The surface that this 66-residue minibinder covered, on a DUF4265 domain-containing protein from Pseudomonadota, was made largely of β-strands and neighbouring loops. It offered a patch of aromatic and aliphatic side chains among charged and polar ones. All structures and outcomes described here were computational predictions from a model of the interface, not measurements.

Target sequence: MKYQTGEYEAVHQAPVWRDRANFIFVAHLGTKDGSNEWEQLWGQKTATHKFILCCIPFFAQDIALGDEVETDVDFVVQRVVQHGGQTTFRVWFGGHNKATREALMLEIETMNPLMEWSSENLLALSLSDGIEAQCMANYLQAREEQGLLKYETGRR

Starting binder: MVKPVVVVEYEGKKFVIDNDGSIKPVKNEADADVDYEIDDEEDIEEFARFLYNRYGKKLKKVLEEQ

This is the structural model for those sequences.
């Protein structure tokens, strides 16, 4: 791993599949002002450099909860070996009052997503591919068009 | 010159977050409307990373197609 002291590292304090997770690996998020940025990820080891992702990525692109990924020798994610059938959404709530956020959360929770909070403002969601993910996508798109939130799917 | 994506306020100072996620102080604060008030420096950086994922992908694709 090419991590250097003082570099940014996003961490998951409460991964949704904590009971399955037994290993920590990283995703490279990019470079800012000459310094690498990383996201620490929880995994269930399936082979020396293969892991089932056990958390919902806050920033890493093109990987999702339940995917089996392969890392390099430094345990940096390189590719998805097998998709796990989950769709990721990341939702930013900042700039709105507490009552608005609570109303949005009540509606989001009716769709039964798996959830991890990065902060009070950034929520990561995971839903099964297909109808469940489409319903969430339709909901988030409508609320973004109303100016109530911003969202993205983490796909490049 | 690229227009800022979002203007945020932290500790009474205004910052712009650009399409690439970079954070810079606002040079002419009198005319900058604040989009988000943020009370923690980590939240500014988090929002910048979110915006980069949301918008930086489009900019990257446009540059690659030139």
């Amino acid at each position: 791993m090419k991590y250097q002291t003082g570099e940014y590292e996003a961490v998951h304090q409460a991964p949704v599949w904590r009971d399955r997770a037994n290993f920590i690996f990283v995703a490279h998020l990019g470079t800012k002002d000459g310094s690498n940025e990383w996201e620490q990820l929880w995994g269930q080891k399936t082979a020396t450099h293969k892991f089932i992702l056990c958390c919902i990525p806050f920033f890493a692109q093109d990987i999702a909860l339940g995917d089996e990924v392969e890392t390099d020798v430094d345990f940096v994610v390189q590719r998805v070996v097998q998709h796990g059938g989950q769709t990721t959404f990341r939702v930013w709530f900042g700039g709105h009052n507490k009552a608005t956020r609570e109303a949005l959360m009540l509606e989001i929770e009716t769709m039964n997503p798996l959830m991890e909070w990065s902060s009070e403002n950034l929520l990561a969601l995971s839903l099964s591919d297909g109808i469940e993910a489409q319903c969430m996508a339709n909901y988030l798109q409508a609320r973004e068009e109303q100016g109530l939130l911003k969202y993205e799917t983490g796909r490049r | 010159m690229v227009k800022p994506v979002v203007v945020v306020e932290y500790e009474g100072k205004k910052f712009v977050i650009d399409n690439d996620g970079s954070i810079k102080p606002v040079k002419n604060e009198a005319d900058a409307d604040v989009d988000y008030e943020i009370d923690d420096e980590e939240d500014i950086e988090e929002f910048a990373r979110f915006l980069y994922n949301r918008y930086g992908k489009k900019l990257k694709k446009v540059l690659e197609e030139q």

The binder met the target mainly through a helix, which laid E46, F47 and F50 against target W92. The starting design was the first template, and each variant was built on and compared with the template, the best design up to that point.

The first variant was E45F+N53S. Binder E45 had formed a salt bridge with target K32, while N53 had hydrogen-bonded to target Q61 and the backbone of F59. The modelled interaction got weaker, and the variant could not be placed reliably. Phenylalanine cannot form a salt bridge, and serine may have been too short to reach asparagine's partners, so either substitution could have been responsible.

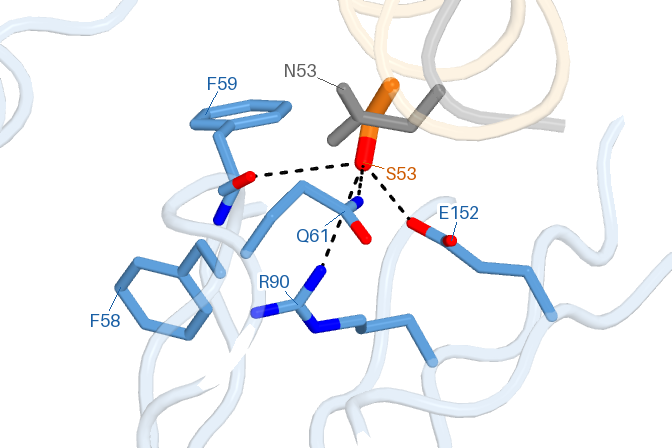
N53S near target F59 and Q61, with the old side chain gray, the new one orange and target residues blue. Dashes in these pictures mark polar contacts in a single prediction; the text follows the consensus of the predictions, so the two can differ.

V5E+Y52R changed a strand residue and a helix residue, neither in steady contact with the target. By the model, this variant was far more likely to bind, and it became the template. R52 formed a salt bridge with target E37 and a hydrogen bond to the backbone of L29, while E5 found no lasting partner. Elsewhere, binder E9 engaged target K32 and D33, and binder Y36 left target G94 and K150. Pairing a long cation with an exposed carboxylate plausibly helped, although neither substitution was tried alone.

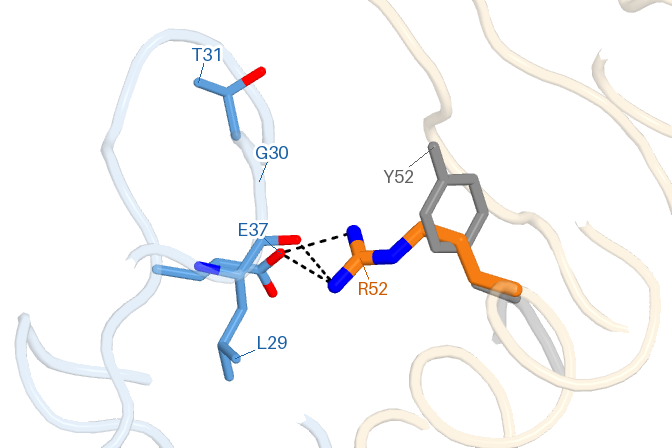
Y52R with target L29, G30, T31 and E37.

In D43T+L51M, both old residues had only grazed the target, D43 at W92 and N121, and L51 at K150. The pair was predicted to stabilize the complex and was carried forward. T43 now rested on target W92 and M51 on K150, which also gained a hydrogen bond from binder N19. Threonine probably suited the indole ring better than a charged carboxylate had, and flexible methionine may have fitted more closely along the lysine.

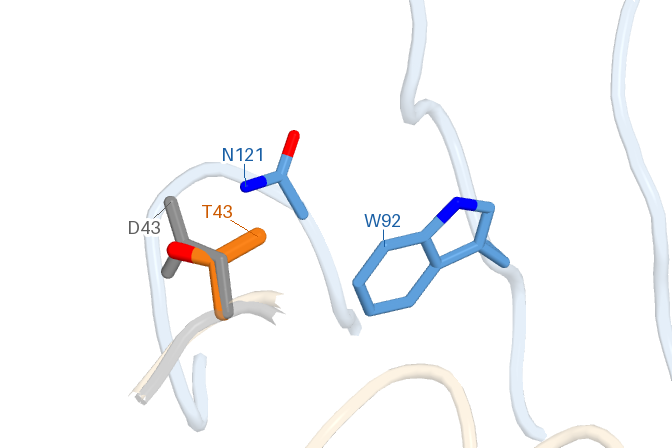
D43T beside target W92 and N121.

N53H+R54W introduced two rings. Binder N53 had hydrogen-bonded to target Q61 and the F59 backbone, and R54 had paired with target E144 and bonded to the Y151 backbone. Both had touched target E152. A large reduction in affinity was expected, and no dependable binding geometry emerged. Tryptophan lacks the charge needed for the salt bridge, and the rigid rings probably could not reproduce the hydrogen bonds.

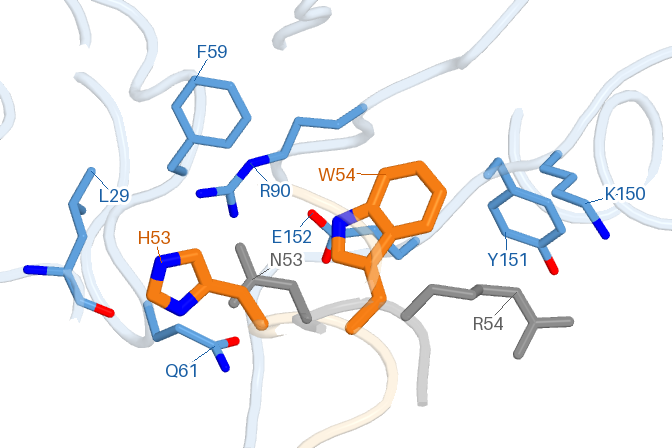
N53H+R54W laid onto the template's pose, near target F59, Q61, Y151 and E152.

E45N+K57F replaced the binder's salt-bridge partner for target K32 and a lysine that brushed target R156. The modelled interaction became much weaker. F57 lay against target R155 and R156, but N45 scarcely reached K32, the binder shifted, and its E9 lost hold of target K32 and D33. The new aromatic contact may have come at the expense of the overall fit.

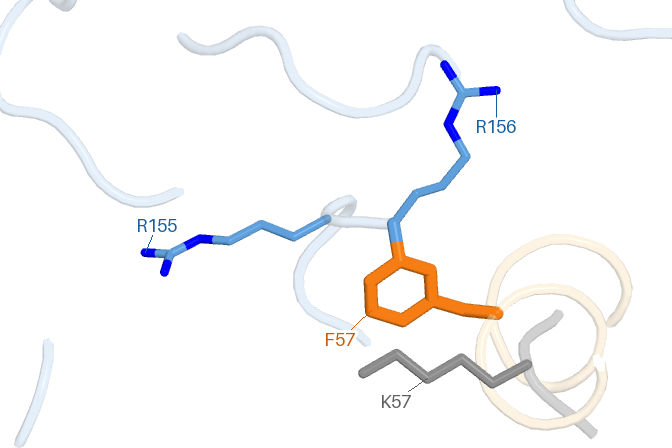
K57F beside target R155 and R156.

Next came E46T+F47I. Binder E46 had lain against target F59, W92 and L122 while hydrogen-bonding to S118 and S119, and F47 had leaned on W92. These substitutions were predicted to destabilize the complex severely, leaving its arrangement uncertain. Both new residues are shorter and β-branched, so lost reach and a less favorable helix were plausible causes.

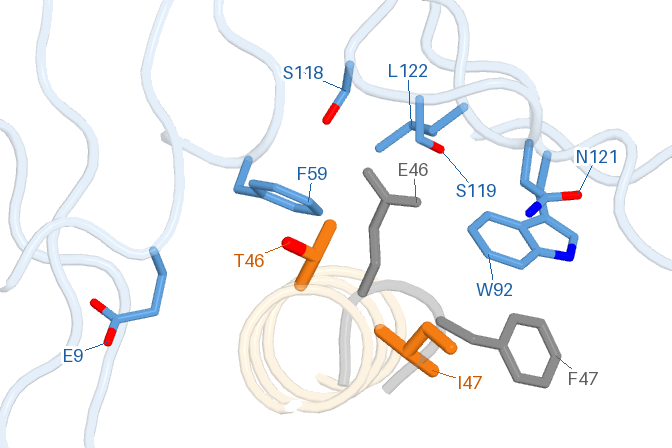
E46T+F47I laid onto the template's pose, among target F59, W92, S118, S119 and L122.

T43N+R49Y altered a threonine that rested on target W92 and an arginine that touched target E9 and F59 and formed a salt bridge with target E37. The model judged this variant less likely to bind. N43 hydrogen-bonded to target N121, and Y49 to target E37 while also touching Y8 and F59. These gains apparently did not repay the loss of the W92 contact, the salt bridge and a hydrogen bond from binder N19 to target K150.

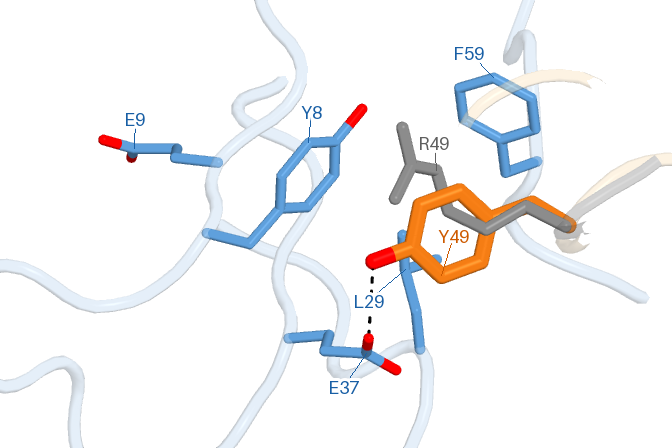
R49Y with target Y8, E9, E37 and F59.

E9L was a single substitution in the binder's first strand, where the glutamate had lain against target K32 and hydrogen-bonded to the backbone of D33, despite that residue's like charge. It was expected to reduce affinity sharply. Leucine made no steady contact, binder K14 lost its salt bridge with target D33, and binder N19 lost its bonds to target K150. The glutamate seemed to fasten this edge of the interface through a hydrogen bond that a hydrocarbon side chain could not supply.

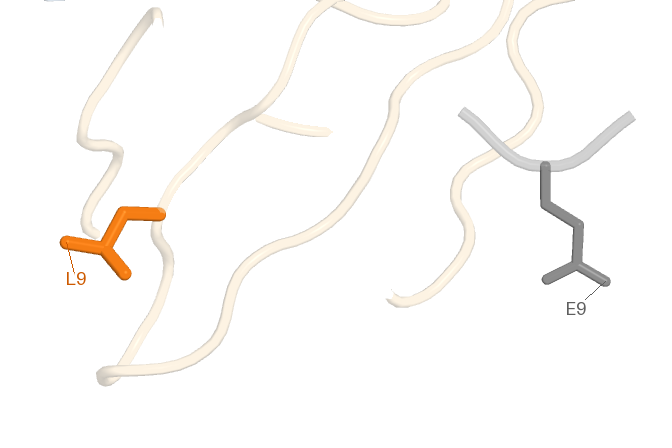
E9L, with the template laid onto the variant's pose and no target residue near enough to draw.

E41D+E46F changed one glutamate that only skimmed target K32 and another that sat among target F59, W92 and L122, bonded to S118 and S119. Binding became far less likely, by the model, which settled on no clear placement. Although the neighbours of position 46 were largely hydrophobic, phenylalanine would have added bulk and forfeited the bonds to both serines. This was the likelier cause, though E41D could have contributed.

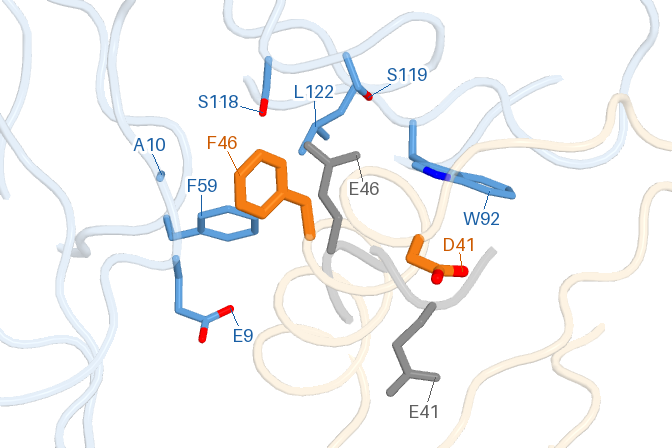
The E41D+E46F variant near target F59, W92, S118, S119 and L122.

F50V+M51A shortened two adjacent side chains. Binder F50 had nestled among target R90, W92, L122, K150, Y151 and E152, and M51 had touched K150. The predicted result was a strongly destabilized complex with no well-defined orientation. Valine and alanine probably left too much of the nonpolar centre uncovered.

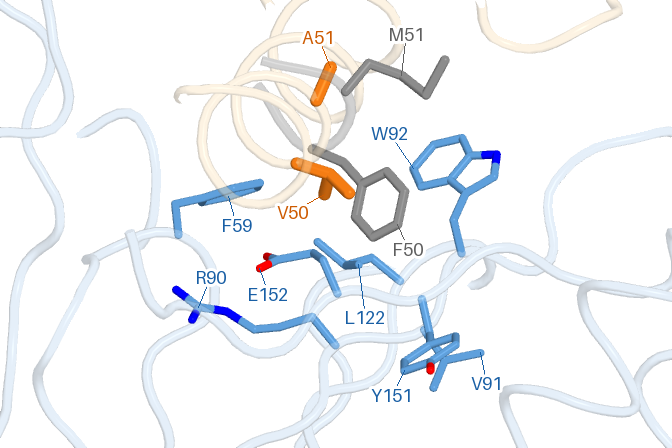
F50V+M51A laid onto the template's pose, facing target R90, W92, L122, Y151 and E152.

R49K exchanged one cation for another where arginine had contacted target E9, E37 and F59. The modelled interaction was essentially unchanged, and the template kept arginine. Lysine retained only the contact with F59, which suggested that the salt bridge from this position was dispensable, perhaps because binder R52 also paired with target E37.

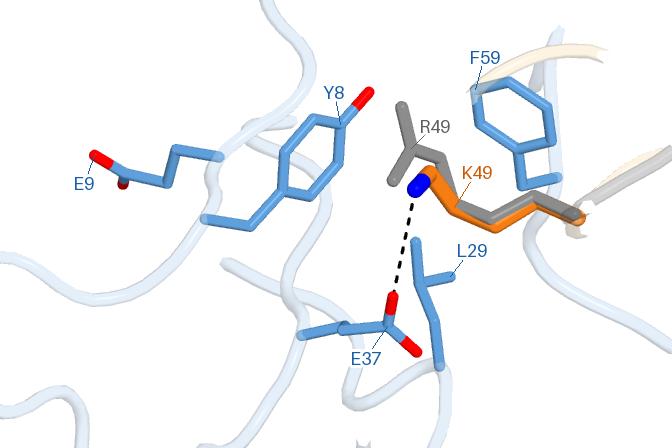
R49K near target E9, E37 and F59.

T43Y put an aromatic ring where threonine had met target W92. Expected affinity stayed about level, so the substitution was not adopted. Tyrosine kept the W92 contact, reached target G94 and N121, and hydrogen-bonded to the backbone of G95. The contacts did not explain why this wider footprint brought no advantage.

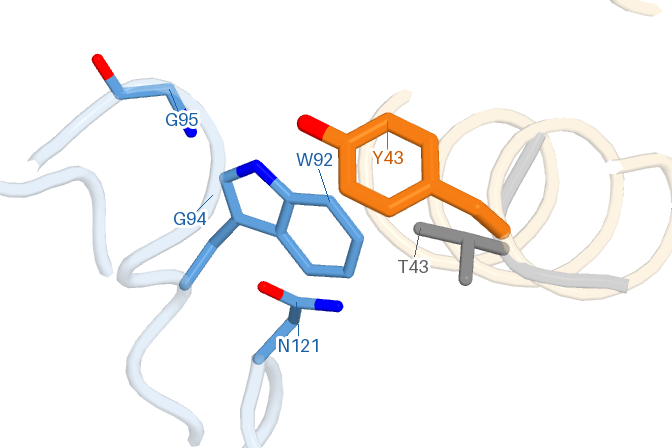
T43Y with target W92, G94, G95 and N121.

F47P replaced a helical phenylalanine that had leaned on target W92. The variant was much less likely to bind, by the model, and its position on the target was unresolved. Proline lacks the amide hydrogen used in a helix, so it probably distorted the segment carrying binder E46 and F50 as well as removing an aromatic contact.

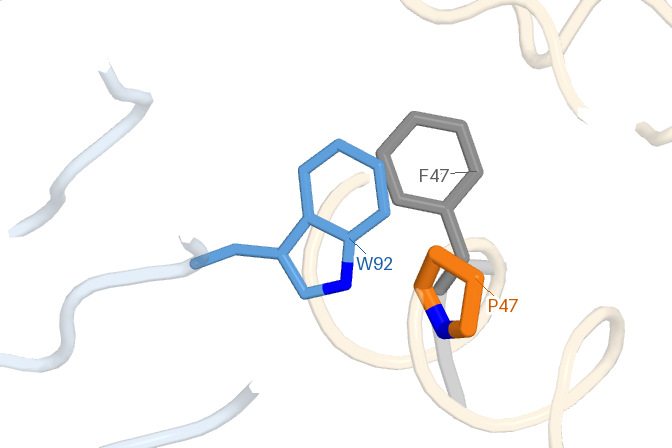
F47P beside target W92.

In E9R+N19W, the binder's glutamate had contacted target K32 and D33, and its asparagine had hydrogen-bonded to target K150. The modelled interaction weakened greatly. Neither new residue found a steady partner, and binder K14 parted from target D33, while binder Y36 settled against target G94, G95 and K150. The resemblance to E9L suggested that glutamate's specific contacts mattered more than offering D33 an opposite charge, although N19W may have added to the loss.

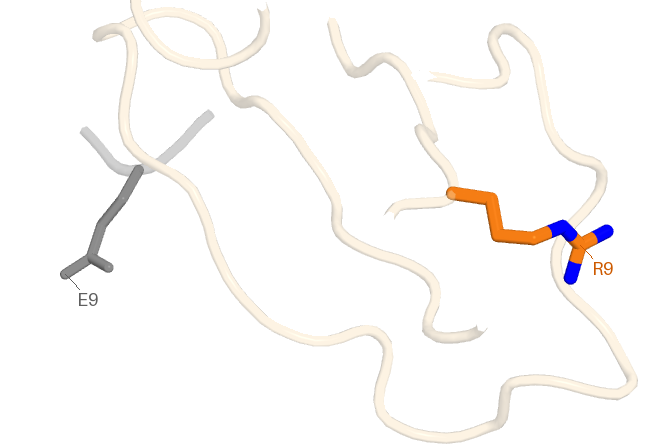
E9R, with the template laid onto the variant's pose and no target residue within drawing distance.

E45V substituted a nonpolar residue for the glutamate paired with target K32. The predicted stability of the complex hardly moved, and E45 stayed in the template. Valine made only glancing contact with K32, so the salt bridge apparently contributed little. This hinted that N53S and K57F had mattered more in the earlier pairs, though those carried different residues at position 45.

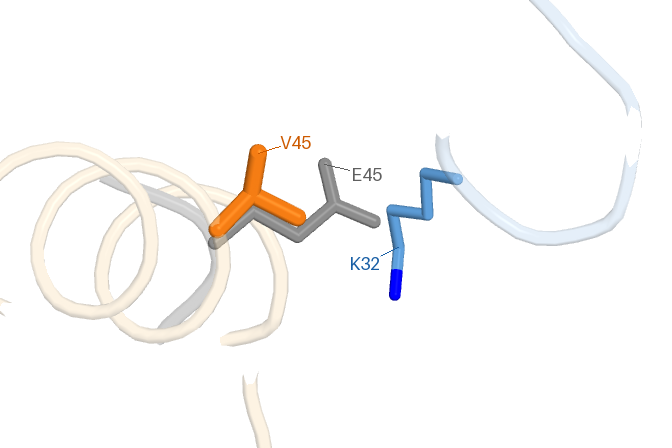
E45V beside target K32.

T43V swapped a hydroxyl for a methyl group in the side chain resting on target W92. It was expected to enhance affinity and was kept. Valine preserved the W92 contact, while target K150 gave up its bonds to binder N19 and gained a salt bridge with binder E5 and a contact with F47. A compact, wholly nonpolar residue probably suited the indole best, although the rearrangement around K150 may also have helped.

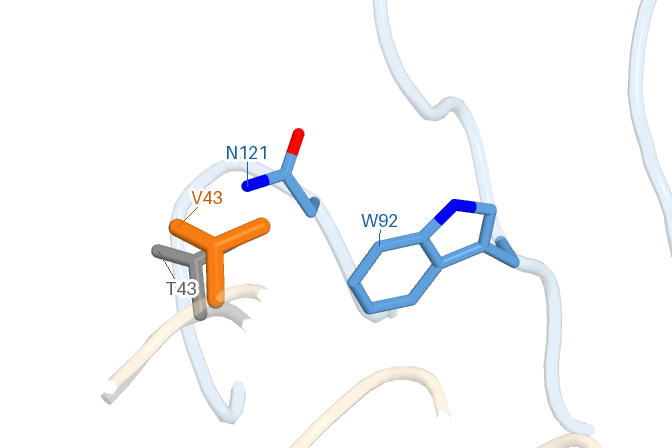
T43V with target W92 and N121.

The best design overall thus carried V5E+D43V+L51M+Y52R. Its interface was predicted with confidence, and by the model it was far more likely to bind than the starting design.

Final binder: MVKPEVVVEYEGKKFVIDNDGSIKPVKNEADADVDYEIDDEEVIEEFARFMRNRYGKKLKKVLEEQ

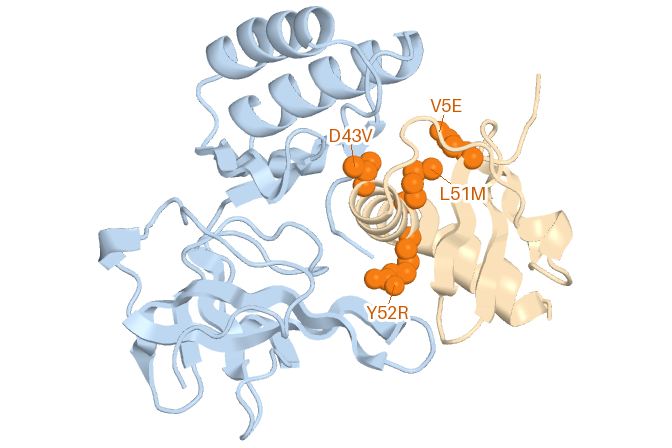
The final complex, with the target pale blue, the binder pale orange and the side chains that differ from the start as orange spheres.

For this target, the predictions favored an unbroken helix covering W92, L122 and the stem of K150, with phenylalanines at binder positions 47 and 50, a small nonpolar residue at 43 and methionine at 51. Around that centre they favored polar side chains of the proper reach: E46 for target S118 and S119, N53 for the target F59 backbone, R54 for target E144, and R52 for target E37. Most of these preferences rested on paired substitutions. Outside the helix, glutamate was strongly preferred at binder position 9, against target K32 and D33, and E5 offered a partner to target K150.

The model tolerated valine at binder position 45, lysine at 49 and tyrosine in place of threonine at 43, without rewarding them. It disfavored variants that put proline at 47, shrank the side chains at 50 and 51, set rings at 53 and 54, or gave up the glutamate at 9 or 46.